# Substitutions in an antibody Fv against a DUF427 domain-containing protein

The target is a DUF427 domain-containing protein from Pseudomonadota.

Target sequence, possibly one domain of the protein (residues cited without a prefix): MTGPSITITPNPHRIRVMLGGTIVAETTRALTLREGAMPPVLYIPREDAEMDLFARTAHRTHCPHKGDASYFSLTAGGVERANAVWSYETPFPAVAAIKDHLAFYPGKVDAIEEFED

Starting Fv (prefixes H: for heavy and L: for light, each chain numbered sequentially): VH: DVQLQESGPSLVKPSQTLSLTCSVTGDSVSDDGWSWIRKFPGNRLEYMGYVEHDGYIYYNPSLKSRISITRDTSKNQYYLDLNSVTTEDTATYYCANTGLEYWGQGTLVTVSA VL: DIVLTQSPATLSVTPGNSVSLSCRASQSILDNLHWYQQKSHESPRLLIKAASELESGIPSRFSGSGSGTDFTLSINSVETEDFGMYFCQQSKNNPMTFGGGTKLEIK

All structures and binding outcomes described here are computed predictions, and none has been measured.

(1) H:Y56E is strongly disfavored by the calculation relative to the starting Fv, the first baseline. In CDR-H2, H:Tyr56 rests against target Tyr105 and hydrogen-bonds to the backbone of Gly107. Glutamate replaces the ring with a shorter, charged side chain that probably cannot fill both roles, and the mutant has no reliably modelled binding position.

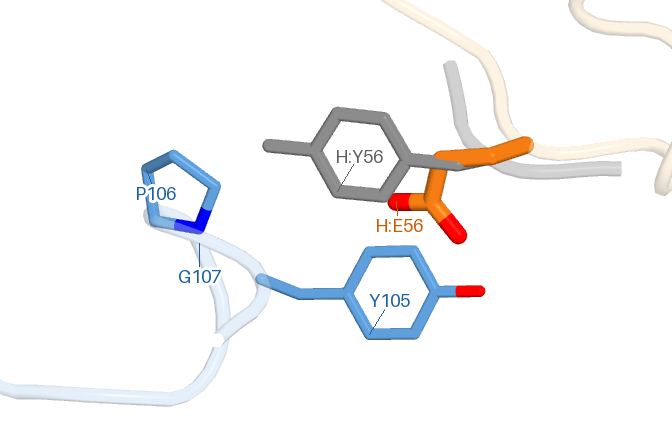
H:Y56E near Tyr105, Pro106 and Gly107, with the old side chain in gray, the new one in orange and target residues in blue. In every panel, a dashed line is a polar contact in that particular model; a bond that most other predictions lack is treated as absent in the text.

(2) The calculation strongly disfavors H:Y56V + L:L30R + L:N32F. Besides removing the tyrosine, this mutant alters CDR-L1, where L:Leu30 touches His13 and L:Asn32 contacts Pro40 and hydrogen-bonds to Arg34. Valine and phenylalanine cannot form side-chain hydrogen bonds, which may contribute. However, the predicted complex is uncertain, and no single substitution can be blamed.

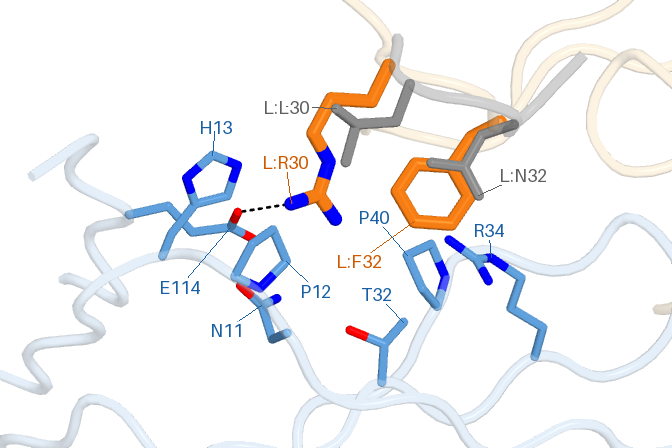
L:L30R and L:N32F with nearby target residues, including His13, Arg34, Pro40 and Glu114.

(3) H:E52R + H:Y56N + L:K49F is heavily disfavored. In the baseline, H:Glu52 of CDR-H2 grazes Met38, and the framework residue L:Lys49 lies against Gly36. The mutant cannot be placed on the target with confidence. Loss of H:Tyr56, shared with both preceding mutants, is a plausible cause, although the other substitutions may also matter.

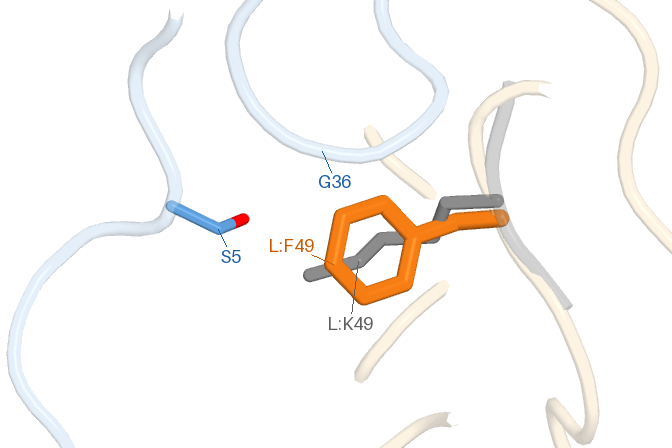
L:K49F near Ser5 and Gly36, with the mutant superimposed on the baseline pose.

(4) H:Y58F is neither favored nor disfavored, and is not kept. Neither ring at this CDR-H2 position makes a persistent target contact, so the hydroxyl appears dispensable.

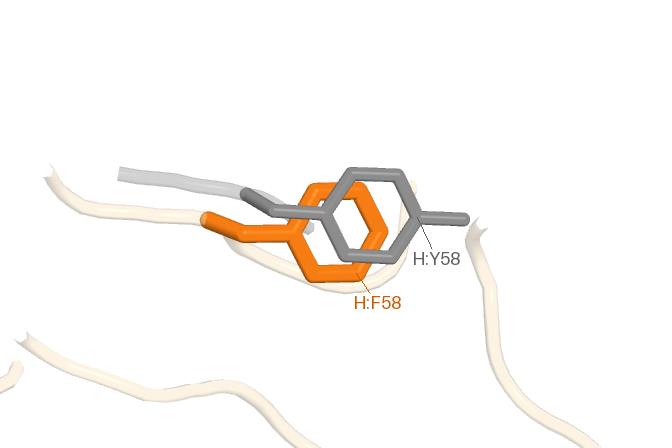
H:Y58F, with no target residue close enough to draw.

(5) With H:E52N, the prediction is essentially unchanged and the baseline stands. The neutral, shorter asparagine gives up the marginal contact with Met38, while L:Met96 gains a contact with that residue. The charge at H:52 seems to contribute little.

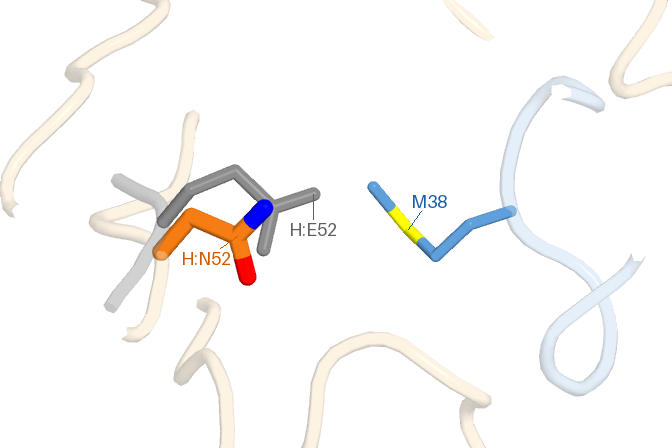
H:E52N beside target Met38.

(6) H:G99V is disfavored by the calculation. In CDR-H3, H:Gly99 forms a main-chain hydrogen bond with the backbone of Ala37. Valine loses this bond and leans on Pro4 and Gly36 instead. Elsewhere, L:Ser91 meets Met38 and L:Leu30 leaves His13. The branched side chain may shift the loop out of hydrogen-bonding position, a cost the new packing apparently does not repay.

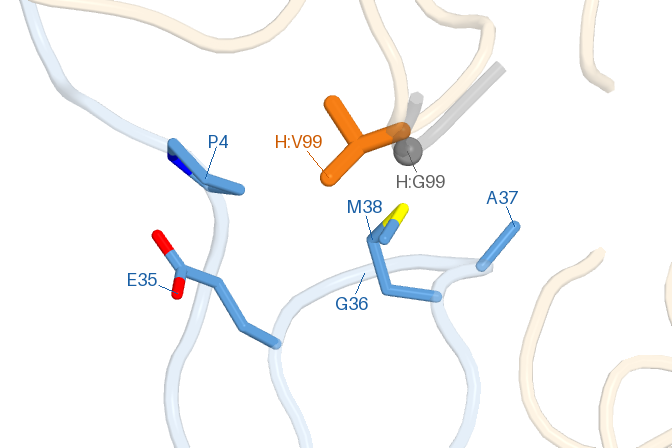
H:G99V with Pro4 and the target segment from Glu35 to Met38.

(7) For H:D54T, the outcome is strongly unfavorable. H:Asp54 of CDR-H2 contacts Thr61 and Tyr105 and hydrogen-bonds to the latter. A carboxylate is a good acceptor for a tyrosine hydroxyl, and threonine may lack the reach to replace it, though the mutant yields no dependable complex to inspect.

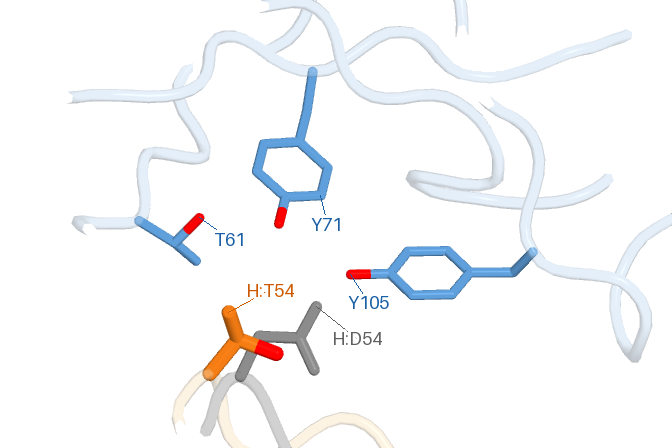
H:D54T among Thr61, Tyr71 and Tyr105.

(8) The calculation favors H:E52N + H:G99S + L:D31E, which becomes the baseline. Unlike valine, H:Ser99 preserves the backbone bond to Ala37, and neighboring H:Leu100 now touches that alanine. In CDR-L1, the longer L:Glu31 retains the salt bridge to Arg34 and adds packing against it. H:Asn52 has no lasting contact and made little difference alone, which points to the other two substitutions or the combination without separating their effects.

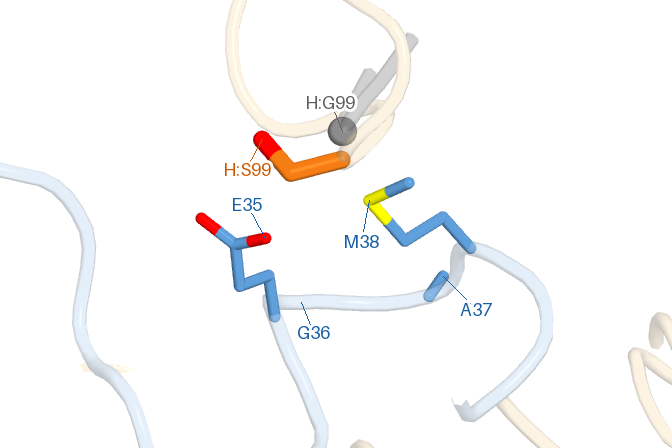
H:G99S alongside Glu35, Gly36, Ala37 and Met38.

(9) H:T98G is favored and carried forward. H:Thr98 in CDR-H3 sits against Met38, whereas glycine only brushes it, and the salt bridge from L:Glu31 to Arg34 also disappears. These losses do not explain the gain. Glycine may give the loop more room or conformational freedom.

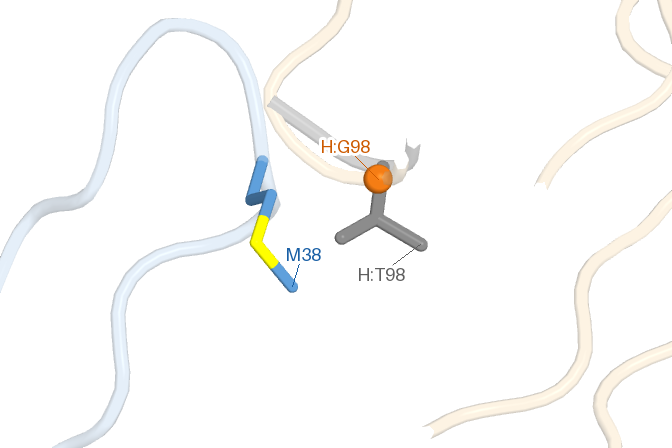
H:T98G next to target Met38.

(10) L:S28T leaves the prediction about level with the baseline and is not adopted. Both residues at this CDR-L1 position hydrogen-bond to Glu116. Threonine also packs against it, with no evident benefit.

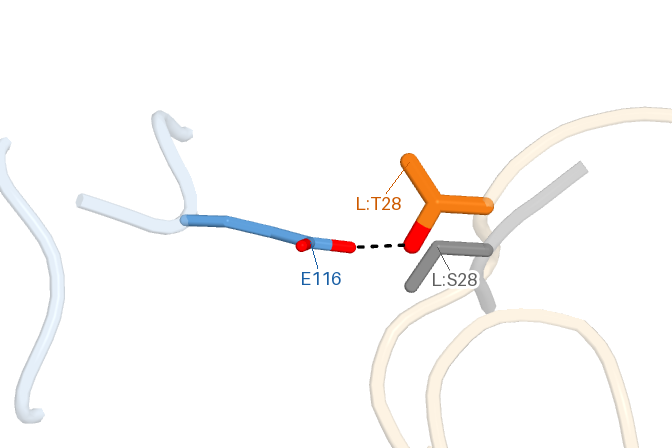
L:S28T beside target Glu116.

(11) L:P95H is favored by the calculation and joins the baseline. Neither proline nor histidine at this CDR-L3 position engages the target consistently, but nearby L:Ser91 gains a hydrogen bond to the backbone of Met38. The effect is probably indirect, with the loop settling differently once the rigid proline is replaced.

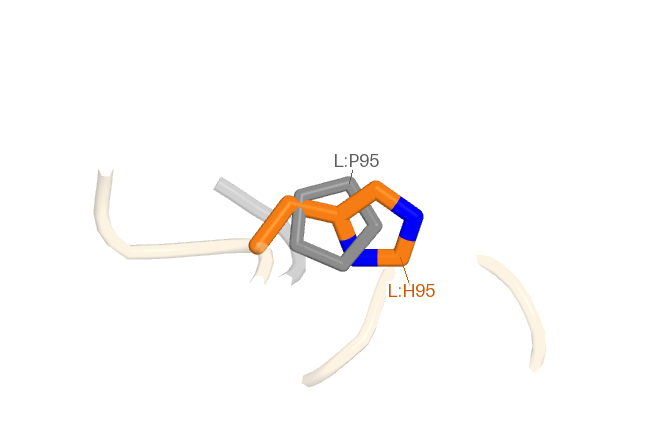
L:P95H, with no target residue within drawing distance.

(12) H:D54T + H:Y56H + L:S56R is strongly disfavored. H:Thr54 keeps the contact with Thr61 but loses both packing and hydrogen bonding to Tyr105. H:His56 still lies against Tyr105 but no longer bonds to Gly107. In CDR-L2, L:Arg56 just reaches Ser5, where serine had no stable contact. H:Leu100 gains a contact with Met38, while L:Ser91 loses its bond to that residue. The missing CDR-H2 hydrogen bonds are a likely cause, consistent with the result for H:D54T alone.

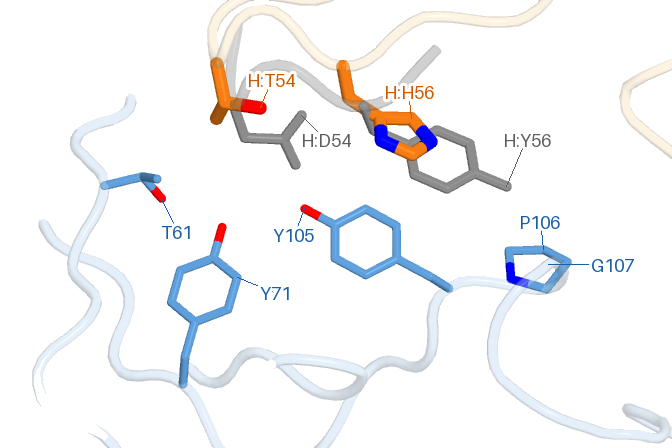
H:D54T and H:Y56H with Thr61, Tyr71 and the segment from Tyr105 to Gly107.

(13) The calculation disfavors H:D54Q. Glutamine keeps aspartate's contacts with Thr61 and Tyr105, including the hydrogen bond, and adds a bond to Tyr71, so the contacts do not account for the decline. The site may prefer the negative charge of aspartate or its shorter, less flexible side chain.

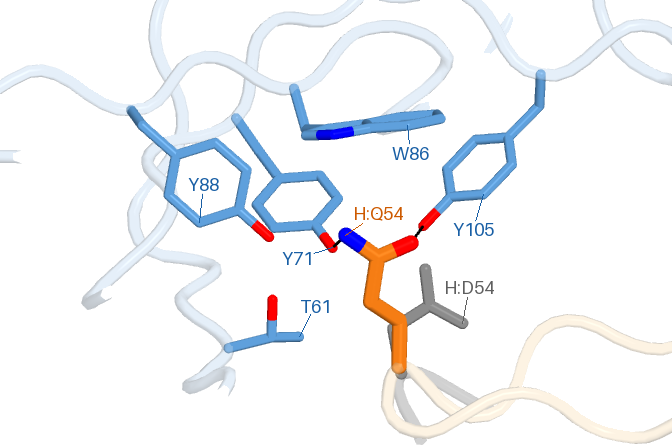
H:D54Q among Thr61, Tyr71, Trp86, Tyr88 and Tyr105.

(14) On the current baseline, H:Y58F makes no appreciable difference, and tyrosine is retained. As before, neither side chain holds a contact with the target.

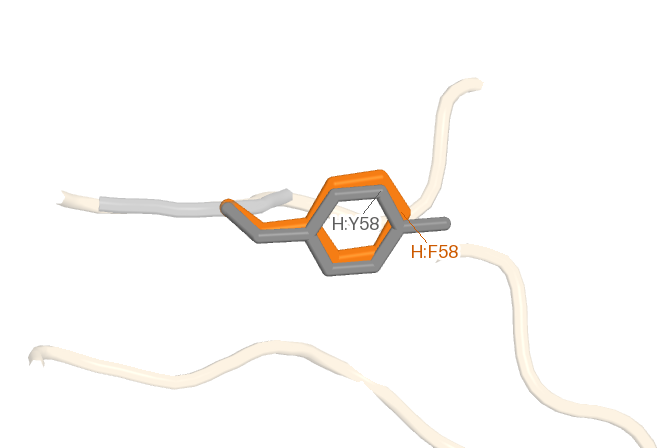
H:Y58F in the later baseline, with no target residue near enough to show.

(15) H:D54L is strongly disfavored by the calculation. Leucine resembles aspartate in shape but is nonpolar, and it keeps only the Thr61 contact. Together with the large decline for threonine and the smaller one for glutamine, this suggests that engaging Tyr105 is a major part of this position's role.

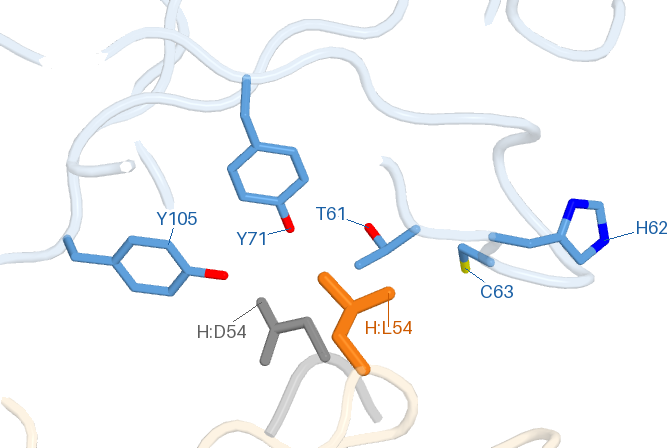
H:D54L with Thr61, His62, Cys63, Tyr71 and Tyr105.

The best design overall is mutant 11, which carries H:E52N + H:T98G + H:G99S + L:D31E + L:P95H. The calculation strongly favors it over the starting Fv and predicts its interface with confidence.

Final sequence: VH: DVQLQESGPSLVKPSQTLSLTCSVTGDSVSDDGWSWIRKFPGNRLEYMGYVNHDGYIYYNPSLKSRISITRDTSKNQYYLDLNSVTTEDTATYYCANGSLEYWGQGTLVTVSA VL: DIVLTQSPATLSVTPGNSVSLSCRASQSILENLHWYQQKSHESPRLLIKAASELESGIPSRFSGSGSGTDFTLSINSVETEDFGMYFCQQSKNNHMTFGGGTKLEIK

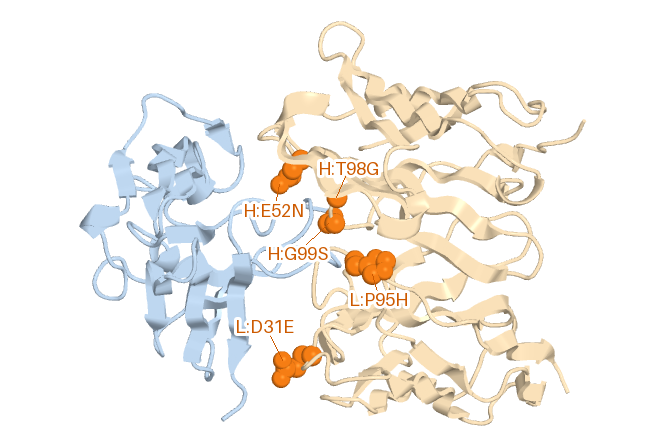
The whole final complex, with the target in pale blue, the Fv in pale orange and side chains that differ from the start as orange spheres.

Against this target, the predictions favor a CDR-H2 that engages Tyr105 through two residues. H:54 is best served by aspartate, a short, charged hydrogen-bond acceptor. H:56 is best served by tyrosine, which both packs against Tyr105 and reaches the Gly107 backbone. Every mutant altering either position is disfavored.

The target loop from Gly36 to Pro40 is the other main modelled anchor. Its backbone hydrogen-bonds to H:Ser99, L:Gln89 and L:Ser91, while H:Leu100, L:Asn32, L:His34, L:Lys49 and L:Met96 pack around it. Here the favored designs have small CDR-H3 residues, glycine at H:98 and serine at H:99, with histidine in place of proline at L:95. The serine, like L:Glu31, is tested only in combination.

The conservative substitutions at H:52, H:58 and L:28 have little predicted effect. The predictions argue against branched valine at H:99 and against giving up the CDR-H2 hydrogen bonds, and an added contact does not by itself imply stronger predicted binding.